The starting design is a 77-residue helical minibinder that rests its first and third helices against ribosomal RNA small subunit methyltransferase A from Bacillota. All structures and binding changes here are computational predictions, not observations.

Target: MKDIAKKANTMYLLEKYNMKATKKFGQNFLIDLNVVQKIVDCTSIDQQTCVIEIGPGIGALTEQLSYRAGHVVSYEIDIRLKDVLNESLQECTNVEVIFQDFLTVDLKQVVHHYKQHYSKVCIVANLPYYITSDILEHIIISQADIDSIHVMVQKEVALKLTDASYHSPLTFMIEGIGQASLDMTISKNVFSPAPRVDSAILSIMMEKTYNPLLTKILKQAFTQKRKTIYNNLKGLFLENTEKILNECGIDLKTRPEQLTIEDYQKLTHYL

Starting binder: KEEKLKALDAFADSFDKVIEFFDELSDEDLKEILKEFYIFLFGGEEDFEEFDREDFKKAMGKAYRAYHKQLKELEEE

Predicted starting complex, target first:
Amino acid sequence: MKDIAKKANTMYLLEKYNMKATKKFGQNFLIDLNVVQKIVDCTSIDQQTCVIEIGPGIGALTEQLSYRAGHVVSYEIDIRLKDVLNESLQECTNVEVIFQDFLTVDLKQVVHHYKQHYSKVCIVANLPYYITSDILEHIIISQADIDSIHVMVQKEVALKLTDASYHSPLTFMIEGIGQASLDMTISKNVFSPAPRVDSAILSIMMEKTYNPLLTKILKQAFTQKRKTIYNNLKGLFLENTEKILNECGIDLKTRPEQLTIEDYQKLTHYL
Amino acid sequence: KEEKLKALDAFADSFDKVIEFFDELSDEDLKEILKEFYIFLFGGEEDFEEFDREDFKKAMGKAYRAYHKQLKELEEE
């Protein structure tokens, strides 16, 4: 189907497959072709790129990605979309749809496979906001050789994750692999049904190999959100905790969110 | 099969309403409401003070994945 993201074409598919009556877990479909094309423009993909898409929905973004990329592989958790995507994407010859929970995918192996045929592998995702951090963490921890990540999130989430003064386990994990930016804001009115808030494209450019020991430190450091770094890391370093923090130049009364990525990288040397 | 699918649909519809309601609340109001339910269900408040909006989002993500896992298993029967 051409121009899936046009409202008339989206509504045709939703009515034909009774998807409006089966809406679950806040599914919102893109209904503005120009906005979808601008989203693809933000990704900087070309024919030497394989795109791993997470959450194709009815295929509106998938179609536009397929015109730009050399290959698109889409992971869809919702089995009800099988017949919809078979119709909507039937003319897209470079698209493969896999019905699987993305969090169960061996991403490192999948990316290694596509890197044999494409110079770049990029991830593009449009997912319910409450699973986004799990998806990002899975991608980062996998150590897959990905060039960039582009996720649609709530606007305030993108603002928070790109705010230099905001620190969380996820922001430190992102700093451990590269740089995040808010590339585009997206009106809630280009979705059907409209969500309550505007969206944004959060892009992460991969610049570093992720240190998996960082995840272990961050988990321990943020165990109790109102406690100092000393109190949280005692569960890991025990009687050596004060010595280790002093050797890293870290004040014992500092809160976990007040440390730097460099501080956490130093701490990984004691694991 | 049809009864299980109907139950899954009802659960998902209720969960969507819960998500929408909690998205409209401030972090303070959300914590207050969830604290009363947590104390009622589990009998202690110390662990709840470590529960925030991100923990709620993680729980919702688990429910989302469980729903789709069950749906897929039913469709493959």

Both helices meet the target's aromatic loop residues F25 and Y130. Helix 1 also reaches target K24, Y129 and R196, while helix 3 runs from target K225, past D134 and D101, to I79.

## Candidate 1: D13Y, Y64E

Binder D13 forms a salt bridge with target K24, and Y64, on helix 3, nestles among target F25, I77, P128, Y130 and I131. With both mutated, predicted affinity falls. Y13 lies against target K23, while E64 keeps target F25 and Y130, hydrogen-bonding to the latter. A carboxylate probably suits this hydrophobic patch poorly, though the lost salt bridge may also matter.

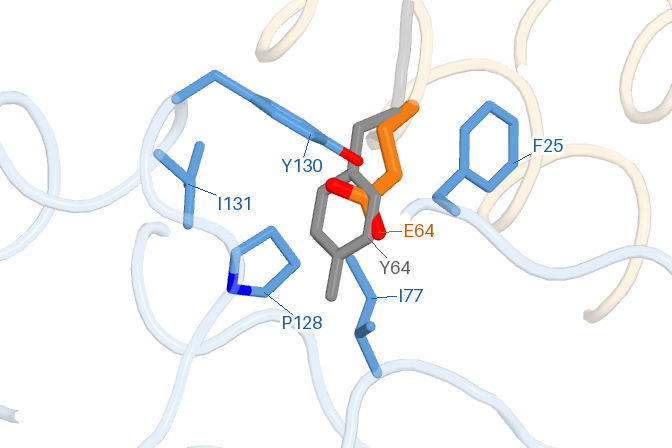
Y64E among target F25, I77 and Y130, with the old side chain gray, the new one orange and target residues blue. Dashes in these pictures mark polar contacts in a single prediction; the description keeps to bonds found in a majority of the models.

## Candidate 2: E50I, K58E, R65M

The binder's loop residue E50 contacts target Q224 and K225. K58 pairs with target D134 and E137, and R65 with target D101 while lying against L103 and I131. Predicted binding is much weaker, and no reliable pose emerges. Plausibly, removing two positive charges and adding a negative one suits this acidic surface badly.

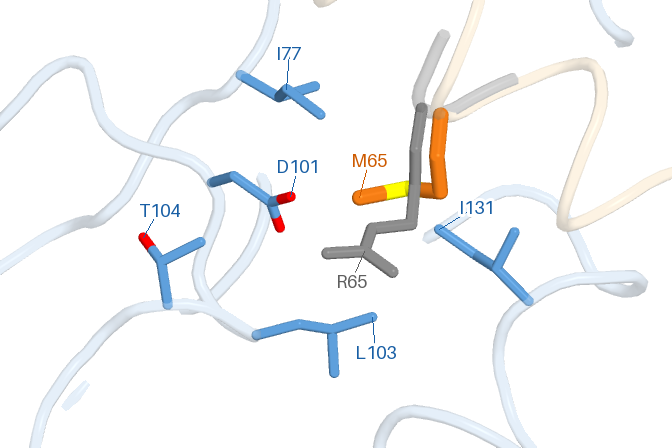
R65M near target D101, L103 and I131.

## Candidate 3: Y64L, R65W

These helix 3 neighbours cover the hydrophobic patch around target I131 and supply the salt bridge to target D101. Replacing them is expected to hurt badly. The binder cannot be placed with confidence, so losing the tyrosine ring and the charge is only a likely explanation.

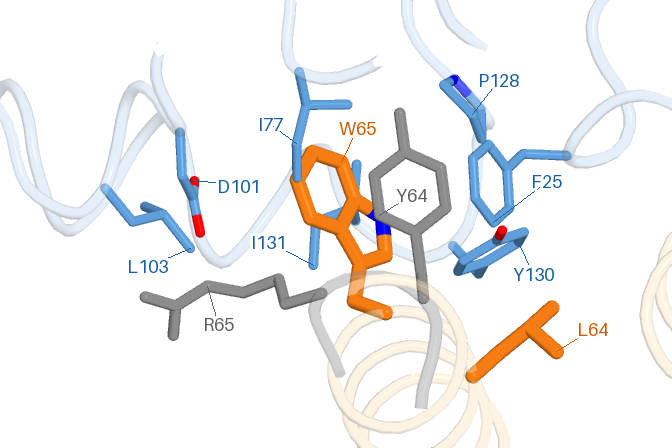
Y64L and R65W with target F25, D101, Y130 and I131.

## Candidate 4: I19F, K58H, G61I

In the parent, I19 leans on target Y129 and Y130, K58 bridges target D134 and E137, and G61 grazes target Y130. Predicted affinity is lower, with the pose uncertain. Larger side chains may crowd the tyrosines, and a mostly neutral histidine would replace lysine's charge poorly.

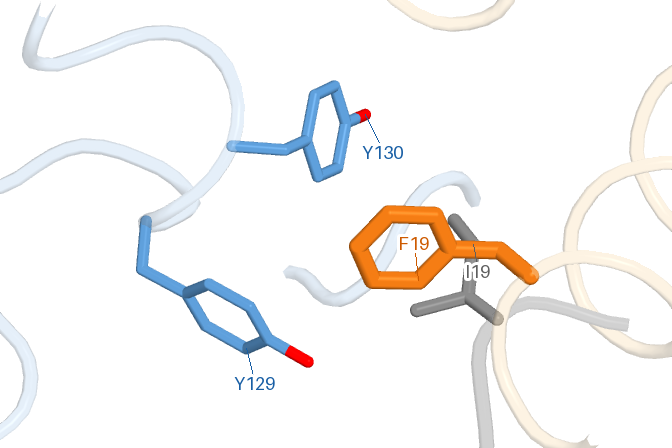
I19F beside target Y129 and Y130.

## Candidate 5: E50Y, G61Y, Y67Q

Binder E50 hydrogen-bonds to target K225, G61 lies near target Y130, and Y67 rests on target F25. Predicted affinity falls sharply. There is no dependable structure to interpret, but both candidates that enlarge G61 fare worse, hinting at little room there.

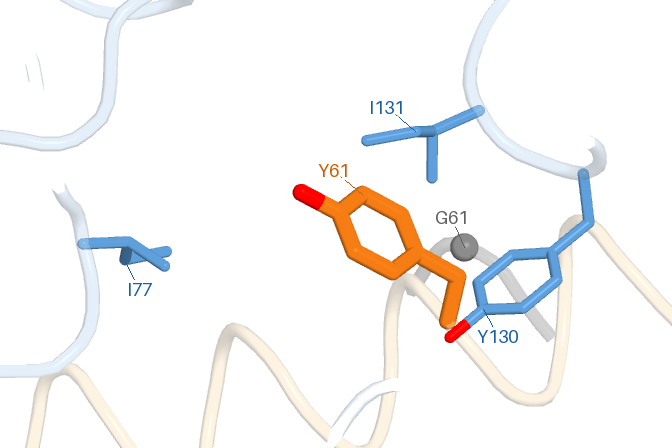
G61Y with target I77, Y130 and I131.

## Candidate 6: I19V, K58R

These conservative mutations alter I19, against target Y129 and Y130, and K58, paired with target D134 and E137. Predicted binding is stronger, and this becomes the parent. V19 retains target Y129 and R58 keeps both salt bridges. Elsewhere, binder Y67 gains a hydrogen bond to target R80, and K72 meets target I79. Arginine's broad guanidinium may span the two acids better, although neither mutation is tested alone.

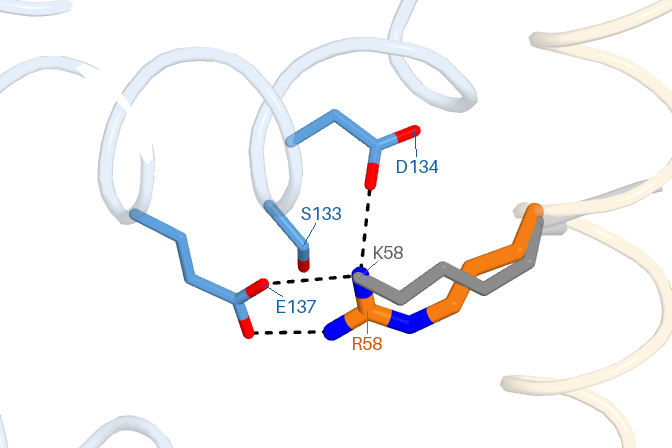
K58R with target S133, D134 and E137.

## Candidate 7: D16S, E75L

Binder D16 touches target K24 and hydrogen-bonds to the backbone of target F25; E75, near the end of helix 3, contacts target I79. Predicted affinity is essentially unchanged, so the parent stays. Both new residues only brush the target, suggesting that neither acid is essential.

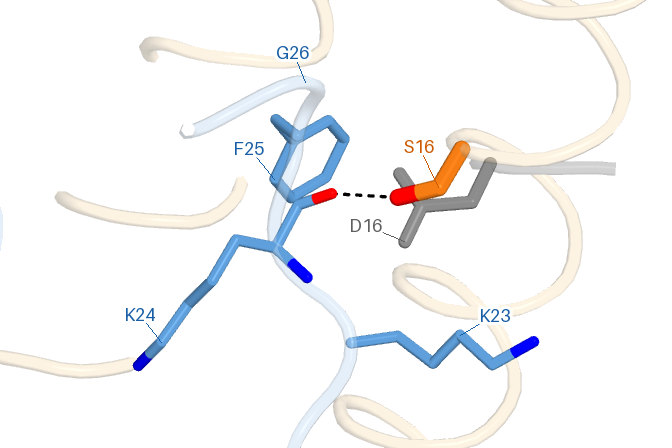
D16S beside target K23, K24, F25 and G26.

## Candidate 8: S14A, F21N, K57I

On helix 1, S14 and F21 make no lasting target contact, whereas K57 on helix 3 lies across target Y129 and Y130. Predicted affinity rises, and all three mutations carry forward. I57 keeps only target Y130, binder D23 leaves target Y129, and E54 loses a hydrogen bond to target S133. The contacts do not explain the gain.

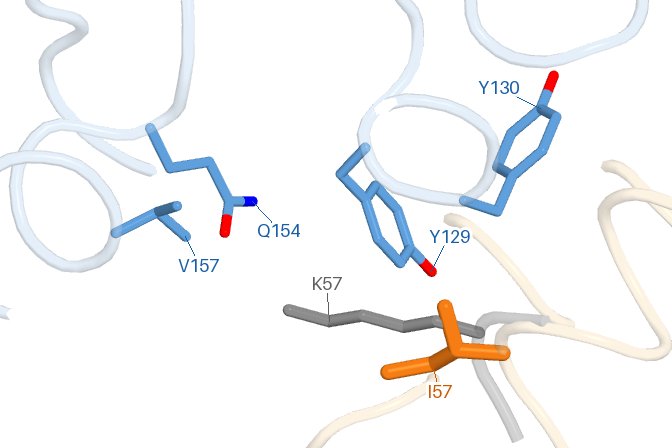
K57I near target Y129 and Y130.

## Candidate 9: D9Y, F11M

Early in helix 1, D9 skims target K24 and F11 rests against target F25. Together the mutations are expected to hurt considerably. Y9 now lies along target K24, but M11 makes no stable contact, and binder F15 loses target F25 and Y130. Disruption of this aromatic cluster is the likely cost.

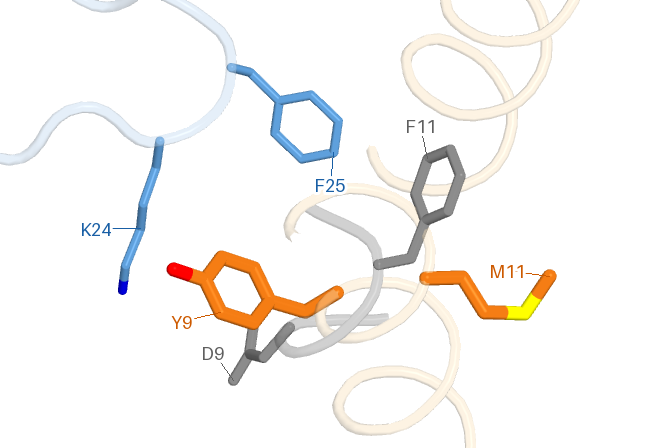
D9Y and F11M beside target K24 and F25, with the old binder superimposed on the new pose.

## Candidate 10: A12L, D52G, R65Q

Binder A12 fits against target K24 and F25, while D52 and R65 form salt bridges with target K225 and D101, respectively. Predicted binding is far weaker, without a trustworthy pose. Two charged partners disappear, and leucine may be too large for alanine's space.

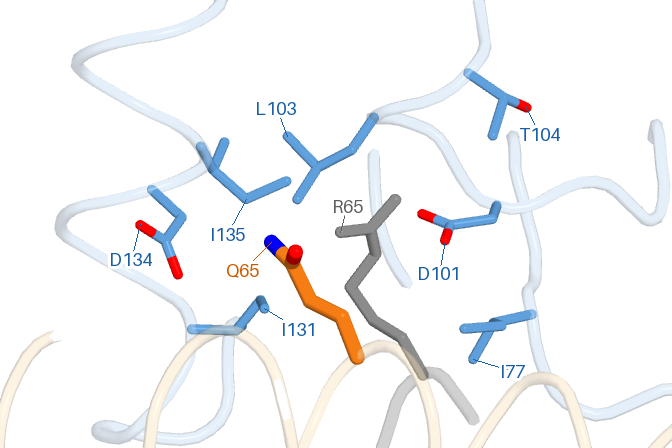
R65Q near target D101, L103 and I131, with the variant superimposed on the earlier design's pose.

## Candidate 11: D16S, N21D, I57A

The parent's D16 hydrogen-bonds to the backbone of target F25 and G26, N21 has no consistent partner, and I57 contacts target Y130. Predicted affinity is much higher, making this the parent. S16 keeps the bond to target F25, D21 forms a salt bridge with target R196, and A57 scarcely reaches target Y130. Binder E20 also pairs with target R196, while F22 and the V19 backbone engage target Y129; binder F11 leaves target F25.

The added acid and smaller residue 57 may let helix 1 settle closer to target Y129 and R196. D16S brought no gain alongside E75L, which points toward the other two mutations without separating them.

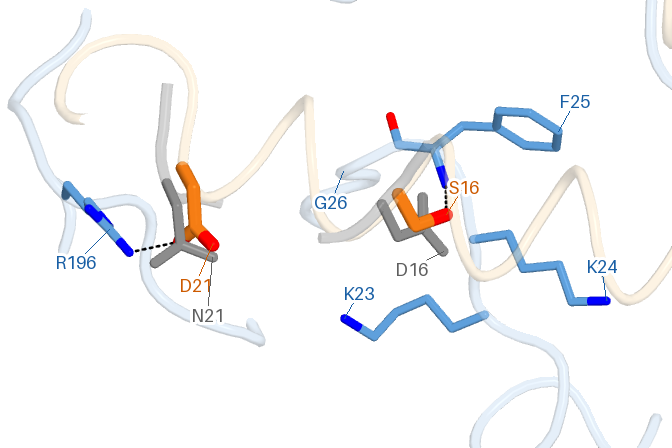
D16S and N21D with target K24, F25, G26 and R196.

## Candidate 12: E54K, R65Y, K72M

Along helix 3, E54 grazes target S133, R65 bridges to target D101 amid hydrophobic contacts, and K72 touches target I79 and hydrogen-bonds to the target's F99 backbone. Predicted affinity falls steeply, and the pose is unresolved. Tyrosine cannot reproduce the salt bridge, nor methionine lysine's hydrogen bond, which may explain the loss.

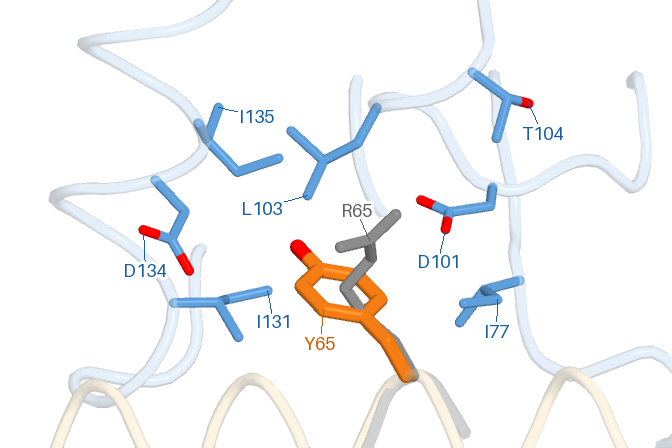
R65Y among target I77, D101, L103 and I131.

## Candidate 13: F15M, S16T, R65F

Binder F15 contacts target F25 and Y130, S16 holds the target's F25 backbone, and R65 pairs with target D101. Predicted binding is much weaker. F65 preserves the packing against target I77, D101, L103 and I131 but lacks the salt bridge, suggesting that packing alone is insufficient. T16 keeps its hydrogen bond, but M15 loses target Y130 and helix 1 loosens at target Y129 and R196, so the cost may be shared.

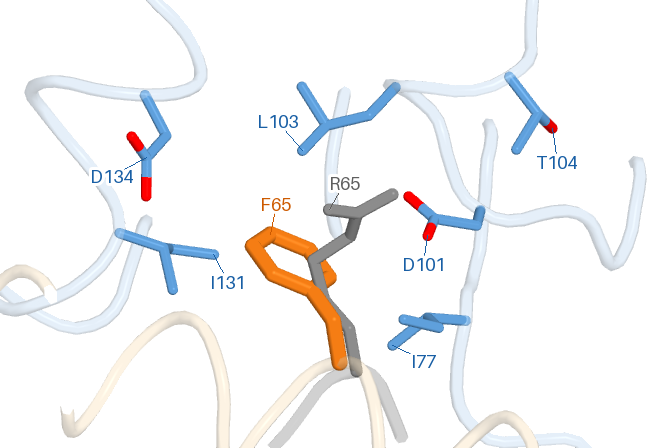
R65F with target I77, D101, L103 and I131.

## Candidate 14: E50D, F51W, E54Q

These binder positions are peripheral: E50 brushes target K225, F51 has no persistent contact, and E54 just reaches target S133. The combination is expected to hurt. The new side chains add no contacts, while binder S16 shifts its hydrogen bond from target F25 to K24 and E20 loses its salt bridge to target R196. The effect may be indirect, through the shape of the binder's loop.

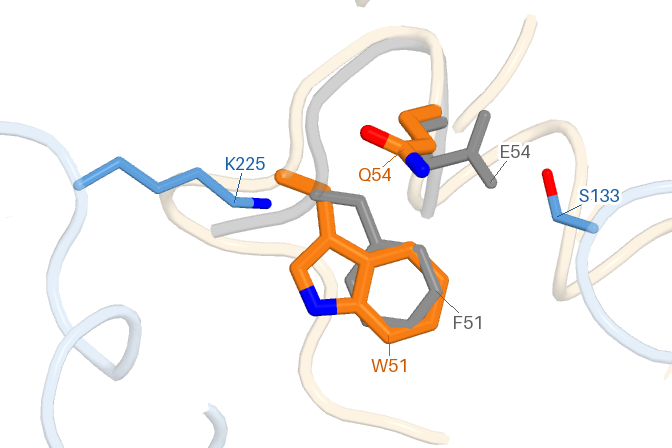
E54Q and F51W with target S133 and K225.

## Candidate 15: F15R, A57S

Binder F15 lies against target F25 and Y130, and A57 only lightly touches the latter. Predicted affinity is far lower. Both new residues contact target Y130, and R15 hydrogen-bonds to the target's K24 backbone, but it gives up target F25 and approaches target R80. Lost aromatic packing and charge repulsion probably outweigh the new bond.

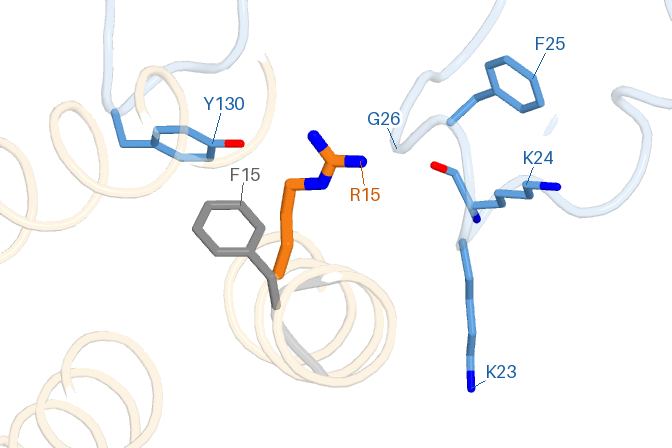
F15R near target K24, F25 and Y130.

## The resulting design

Candidate 11 is the best overall, with much stronger predicted binding than the start. It carries S14A, D16S, I19V, F21D, K57A and K58R.

Final binder: KEEKLKALDAFADAFSKVVEDFDELSDEDLKEILKEFYIFLFGGEEDFEEFDREDFARAMGKAYRAYHKQLKELEEE

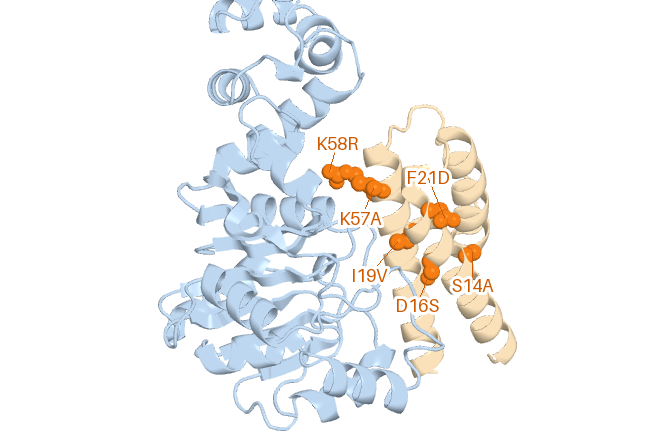
The final complex, with the target pale blue, the binder pale orange and side chains that differ from the start as orange spheres.

The predictions favor an aromatic centre, with binder F15, Y64 and Y67 around target F25 and Y130, and V19 and F22 against target Y129. Small side chains appear to suit binder positions 12, 16, 57 and 61. Around this centre, complementary charges are favored: binder acids at 13 for target K24, at 20, 21 and 24 for target R196, and at 52 and 55 for target K225, plus arginines at 58 for target D134 and E137 and at 65 for target D101.

The predictions disfavor charge at binder positions 15 and 64, bulk at 61, and replacing R65. Every candidate lacking that arginine has far lower predicted affinity, although each carries other mutations too.